The target is a Uma2 family endonuclease from Cyanophyceae: MLLIEVADSTLLSDRQIKAQIYARADIADYWILDVNRREVLVFREPTPDGYRQLNTQPVNAAIAPLAFPNIPIPLTQLLLQSVG

The starting binder is an antibody Fv with a heavy and a light chain: VH: DVQLQESGPSLVKPSQTLSLTCSVTGDSITLASWSWIRKFPGNRLEYMGYVALSGSTYYNPSLKSRISITRDTSKNQYYLDLNSVTTEDTATYYCANLNQEYWGQGTLVTVSA VL: DIVLTQSPATLSVTPGNSVSLSCRASQSVQLYLHWYQQKSHESPRLLIKAARQSMSGIPSRFSGSGSGTDFTLSINSVETEDFGMYFCQQDFTDPITFGGGTKLEIK

Each chain is numbered sequentially, without an antibody numbering scheme. Binder residues are marked heavy or light, and unmarked residues belong to the target. All structures and outcomes here are computed, and none rests on a measurement.

The site has three parts. A loop and helix running from T10 to Q16 meet heavy Y50 and CDR-L3. The largely polar stretch from V35 to E39 faces the heavy-chain loops and light K49. A strand surface that includes F43 and Q53 to T56 lies against CDR-L1 and CDR-L2. Each mutant is compared with the parent sequence, meaning the best design found up to that point.

With heavy S33->R, light Q30->M and light A50->D in place, the binder is predicted to fall far short of the parent sequence. In the parent, heavy S33 hydrogen-bonds to N36, light Q30 grazes Q20, and light A50 rests on L54. The mutant cannot be placed reliably on the target, so its contacts are unknown. An arginine may crowd N36, and an aspartate may be poorly accommodated against nonpolar L54, but no single change can be blamed.

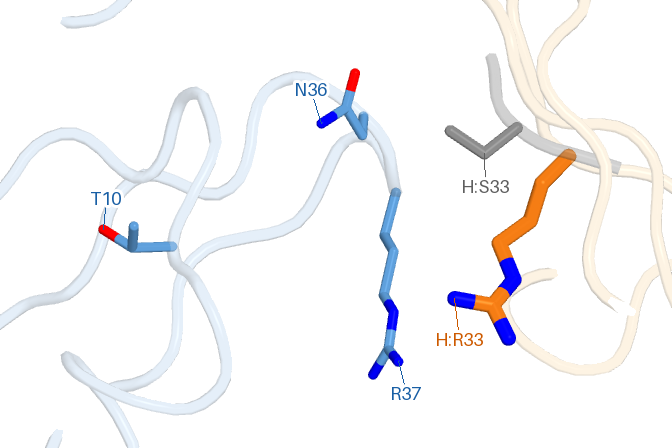
Heavy S33->R is shown near T10, N36 and R37, with the old side chain gray, the new one orange and target residues blue. Here and below, any dashes link polar atoms that lie close in one sampled model; the text follows the consensus of the predictions, so the two can differ.

Light D91->N is predicted to weaken binding greatly. The aspartate, in CDR-L3, forms a salt bridge with R15 and also hydrogen-bonds to it through the backbone. The mutant yields no dependable bound structure. Because asparagine has nearly the same shape and the change is made alone, loss of the negative charge is the likely cause.

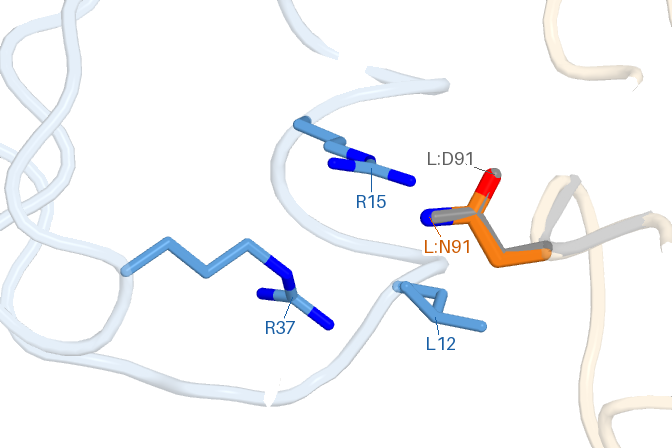
Light D91->N is laid onto the parent's pose beside L12, R15 and R37.

For heavy A32->T, light K49->M and light I96->V together, the prediction is much weaker binding than the parent's. Heavy A32 has only glancing contact with N36 and R38, as does light I96 with L12. Light K49, although a framework residue, makes a salt bridge with E39 and lies against T56. Methionine keeps a long side chain but gives up the charge, which makes it the natural suspect, though there is no trustworthy model of the mutant complex to confirm this.

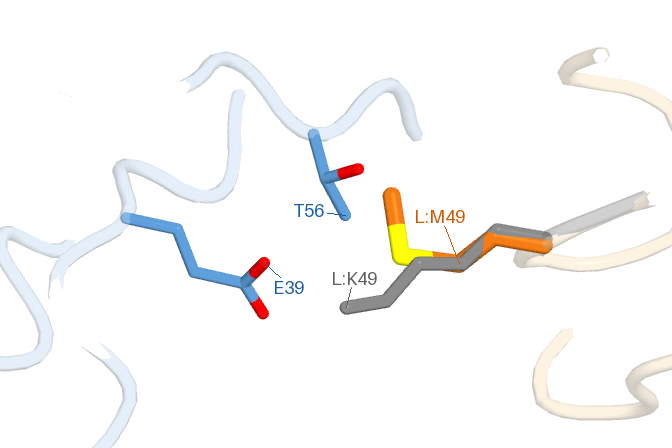
Light K49->M is superimposed on the parent's pose with E39 and T56.

If heavy L98->H and light Q53->L are introduced, the expected result is severe impairment. Heavy L98 in CDR-H3 sits against N36 and R37. Light Q53 in CDR-L2 lies along N55 and T56, hydrogen-bonding to the side chain and backbone of T56. A leucine side chain cannot make those bonds, and a histidine ring may fit poorly beside R37. Either could matter, and the mutant's position on the target is unresolved.

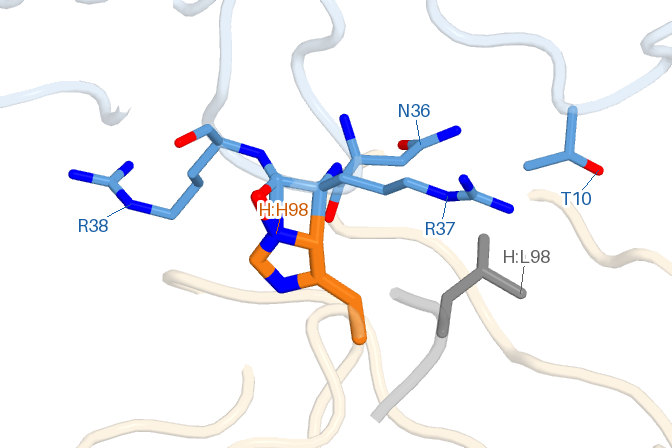
Heavy L98->H is shown with T10, N36, R37 and R38.

Under light Y32->N and light T93->F, the computed affinity drops steeply. Light Y32 in CDR-L1 spans R15, F43 and L54, linking the helix to the strand surface, whereas light T93 only brushes L12 and Q16. No reliable complex emerges. Asparagine is probably too small and polar to replace the ring, although the added bulk of phenylalanine may also interfere. The starting design remains the parent.

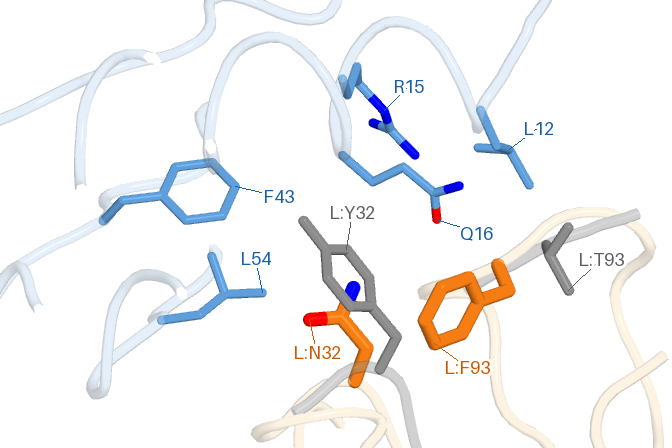
Light Y32->N and light T93->F appear with L12, R15, Q16, F43 and L54.

Heavy L98->G brings a large predicted gain in complex formation, and this mutant becomes the parent sequence. Where leucine pressed on N36 and R37, glycine scarcely reaches R37. Hydrogen bonds from heavy S33 to the N36 side chain and from heavy Y50 to the T10 side chain also disappear. These losses do not explain the gain. Removing the side chain may relieve crowding or let CDR-H3 adopt a more favorable backbone shape, since a residue can touch the target and still cost more than it contributes.

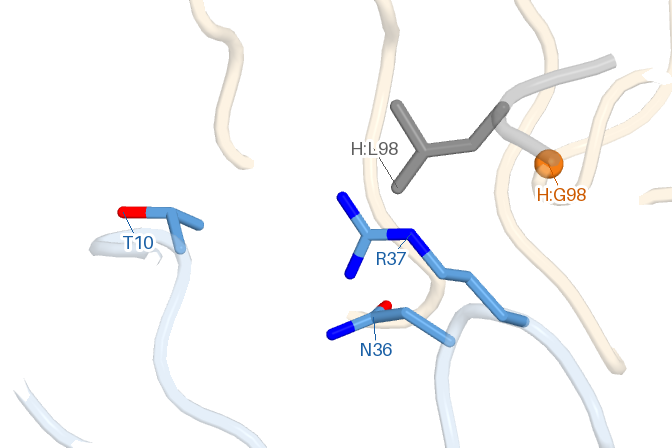
Heavy L98->G is shown beside T10, N36 and R37.

With light Y32->G in place, the binder is predicted to perform far below its new parent. The packing against R15, F43 and L54 is gone, and glycine makes no lasting contact. Elsewhere, light D91 loses its backbone hydrogen bond to R15 and heavy N99 its bond to E39. New interactions, light D91 with R37 and heavy L31 with R38, do not compensate. This change isolates the tyrosine and suggests that its broad ring helps seat the surrounding interface.

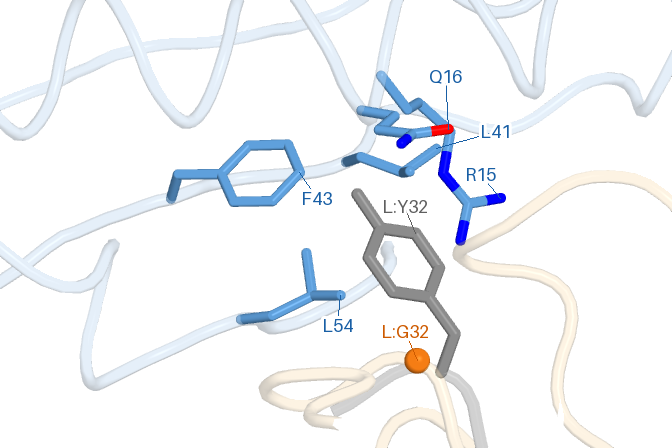
Light Y32->G is shown among R15, Q16, L41, F43 and L54.

The combination of heavy L31->N, heavy S33->T and heavy Y50->L is predicted to weaken binding. Heavy position 31 stays at the margin, near V35 and R38. Heavy T33 keeps the serine's hold on the N36 backbone and adds a bond to its side chain. Heavy L50 still touches T10 but no longer hydrogen-bonds to its backbone, and light F92 loses its backbone bond to Q16. The losses may outweigh the addition, but the changes cannot be judged separately.

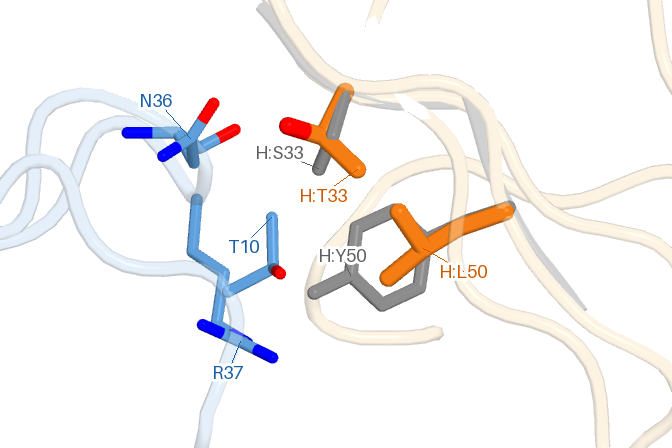
Heavy S33->T and heavy Y50->L appear with T10, N36 and R37.

For heavy L31->S with heavy G98->L, modelled binding is much weaker than the parent's. The restored leucine again lies against N36 and R37, and heavy S33 recovers its bond to the N36 side chain. Heavy S31 gains a backbone hydrogen bond to R38, while light Q53 loses its packing against T56. Despite the accompanying change, the result agrees with the earlier preference for glycine at heavy position 98, which is retained.

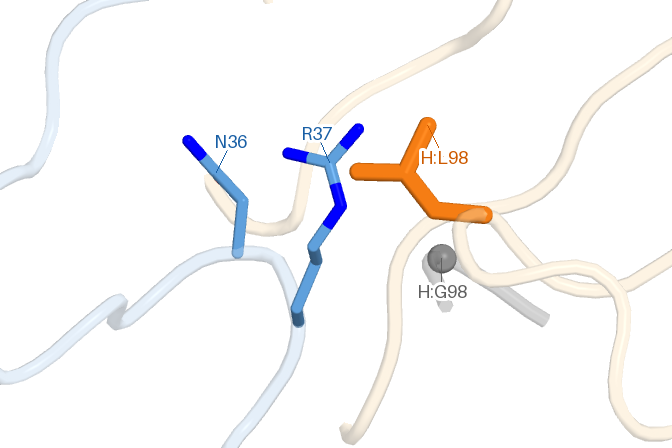
Heavy G98->L is shown with N36 and R37.

If light A50->V, light F92->V and light D94->E are introduced, binding is expected to improve, and all three pass into the parent sequence. Light V50 reaches T56 as well as L54. Light V92 stays against Q16, though without the former backbone hydrogen bond. Light E94, a methylene longer than aspartate, extends its contact from L12 to L11 and hydrogen-bonds to the L12 backbone. Light Q30 also gains bonds to Q16 and Q20, and light D91 a salt bridge with R37. Better reach at light positions 50 and 94 is a plausible explanation, but the credit belongs to the set.

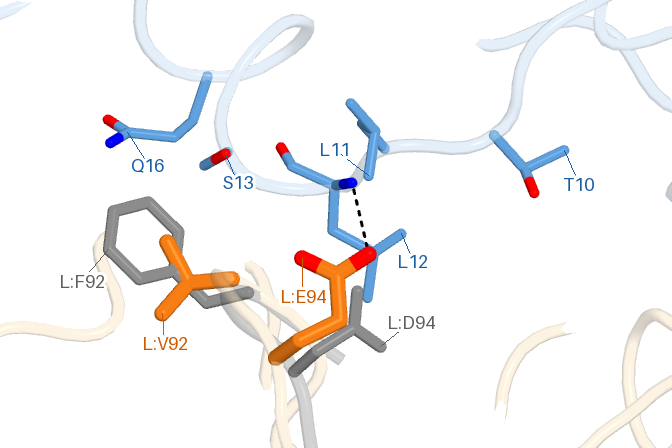
Light D94->E and light F92->V are shown with T10, L11, L12, S13 and Q16.

Under heavy A32->L, the predicted affinity falls. Alanine and leucine at this CDR-H1 position both rest against R38, so the contacts do not account for the difference. The larger side chain finds no new partner and may simply be harder to accommodate.

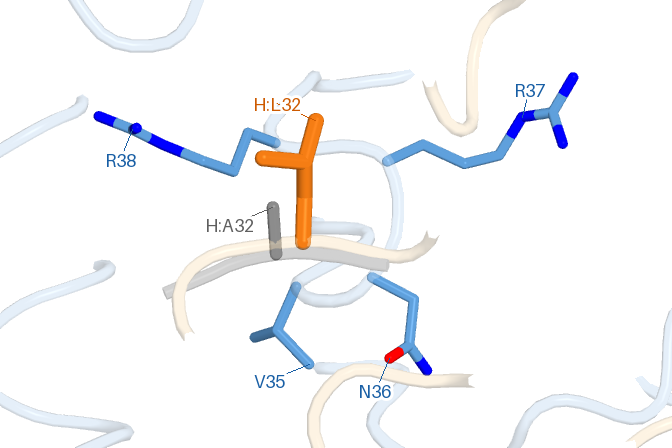
Heavy A32->L is shown beside V35, N36, R37 and R38.

Light K49->Y, light R52->P and light Q53->G together bring a large predicted loss in complex formation. Light Y49 still touches T56 and hydrogen-bonds to E39, but the salt bridge is gone. Light P52 gives up the arginine's hydrogen bond to the backbone of target R52, and light G53 loses the glutamine's hold on N55 and T56. Contacts also shift around CDR-L3, where light V92 gains a backbone bond with S13 and light D91 loses its own to R15. The likeliest reading is that charge pairing and the polar grip on the strand are weakened together.

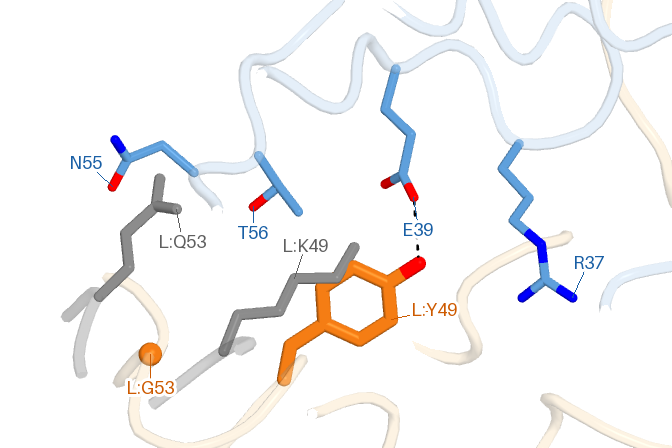
Light K49->Y and light Q53->G appear with R37, E39, N55 and T56.

With heavy L53->G, light V50->A and light E94->Q in place, the binder is predicted to trail the parent by a wide margin. Heavy G53 preserves the backbone hydrogen bond to N36. Light A50 keeps L54 but loses T56, and light Q94 still touches L12 but loses both L11 and the bond to the L12 backbone. Light K49 also comes close to R37, a like charge. The result is consistent with useful roles for light V50 and light E94, although glycine may additionally loosen CDR-H2.

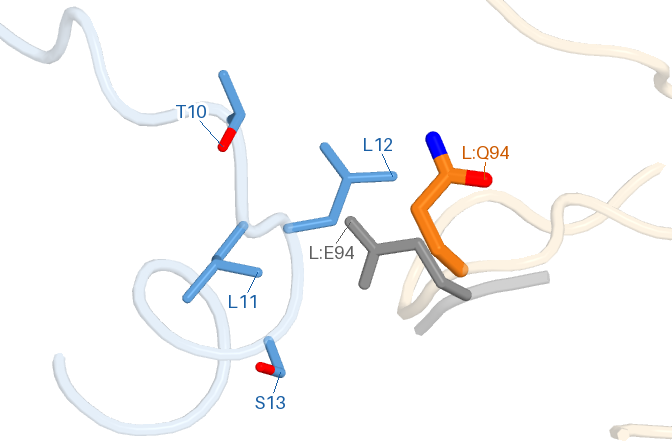
Light E94->Q is shown with T10, L11, L12 and S13.

Heavy Y50->P with light L31->P is predicted to weaken binding. Heavy P50 hardly reaches T10, which the tyrosine both touched and hydrogen-bonded. Light P31 retains L54 but loses target Q53, and nearby light Q30 and light Y32 lose contacts with Q16. New packing of heavy Y58 against L11 does not make up the difference. Proline may distort CDR-L1 at this position, but the heavy-chain change could contribute too.

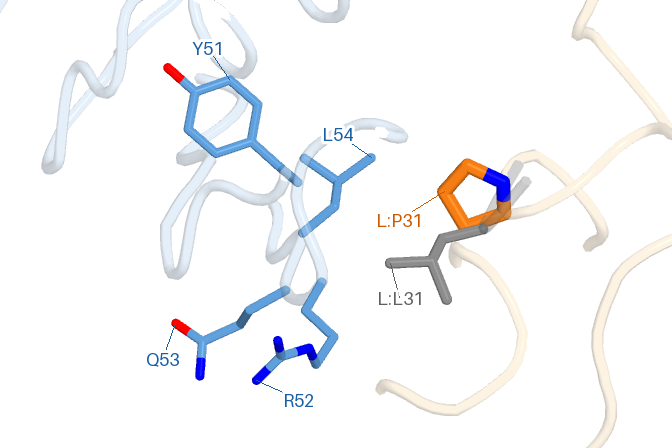
Light L31->P is shown with target Y51, R52, Q53 and L54.

For heavy Y50->T with light Q30->P, the prediction is improved binding, and both changes are kept. Heavy T50 has no persistent contact with the target, and light P30 trades hydrogen bonds to Q16 and Q20 for packing against Q16. Around them, light Y32 gains a hydrogen bond to Q16 and heavy N99 settles against R37 and E39, while light D91 loses its salt bridge with R37. The benefit may come from these neighboring adjustments, and it cannot be assigned to either change. In this setting, the contact between heavy Y50 and T10 appears dispensable.

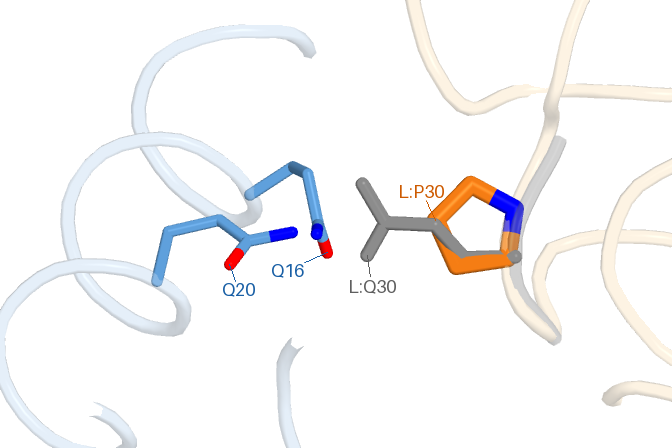
Light Q30->P is shown beside Q16 and Q20.

This mutant is the best design overall and is predicted to bind far better than the starting antibody. It carries heavy Y50->T and heavy L98->G, together with light Q30->P, light A50->V, light F92->V and light D94->E. Its interface is modelled with confidence.

The final sequence is: VH: DVQLQESGPSLVKPSQTLSLTCSVTGDSITLASWSWIRKFPGNRLEYMGTVALSGSTYYNPSLKSRISITRDTSKNQYYLDLNSVTTEDTATYYCANGNQEYWGQGTLVTVSA VL: DIVLTQSPATLSVTPGNSVSLSCRASQSVPLYLHWYQQKSHESPRLLIKVARQSMSGIPSRFSGSGSGTDFTLSINSVETEDFGMYFCQQDVTEPITFGGGTKLEIK

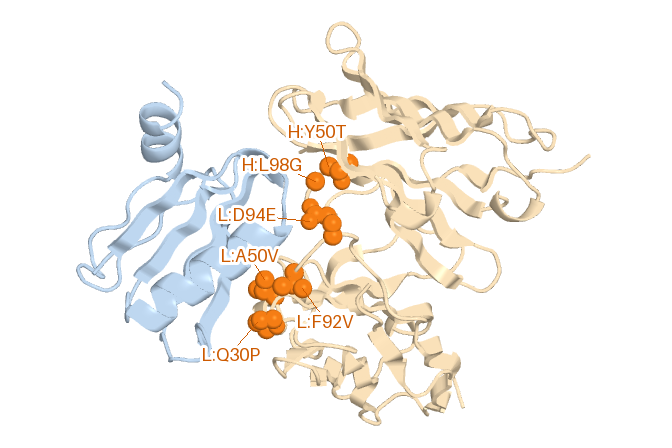
The whole final complex is shown with the target pale blue, the binder pale orange and side chains that differ from the start as orange spheres.

The predictions favor a binder with a negative charge at light position 91 facing R15, a tyrosine at light position 32 spanning R15, Q16, F43 and L54, and little bulk beside N36 to R38. Single changes support each of these preferences, with glycine favored over leucine at heavy position 98 and alanine over leucine at heavy position 32. In that same region, heavy S33 and heavy L53 hold N36 through hydrogen bonds involving the backbone, and heavy N99 bonds to E39.

Grouped changes give less certain support to a positive light K49 opposite E39, polar light R52 and light Q53 along the target strand, a compact nonpolar light V50 over L54 and T56, and light E94 reaching the L12 backbone. Proline is accommodated at light position 30, but appears only in poorer mutants at light positions 31 and 52. The main things to avoid are neutralizing the partners of R15 and E39, removing the ring of light Y32, and enlarging heavy positions 32 and 98 merely to add contact.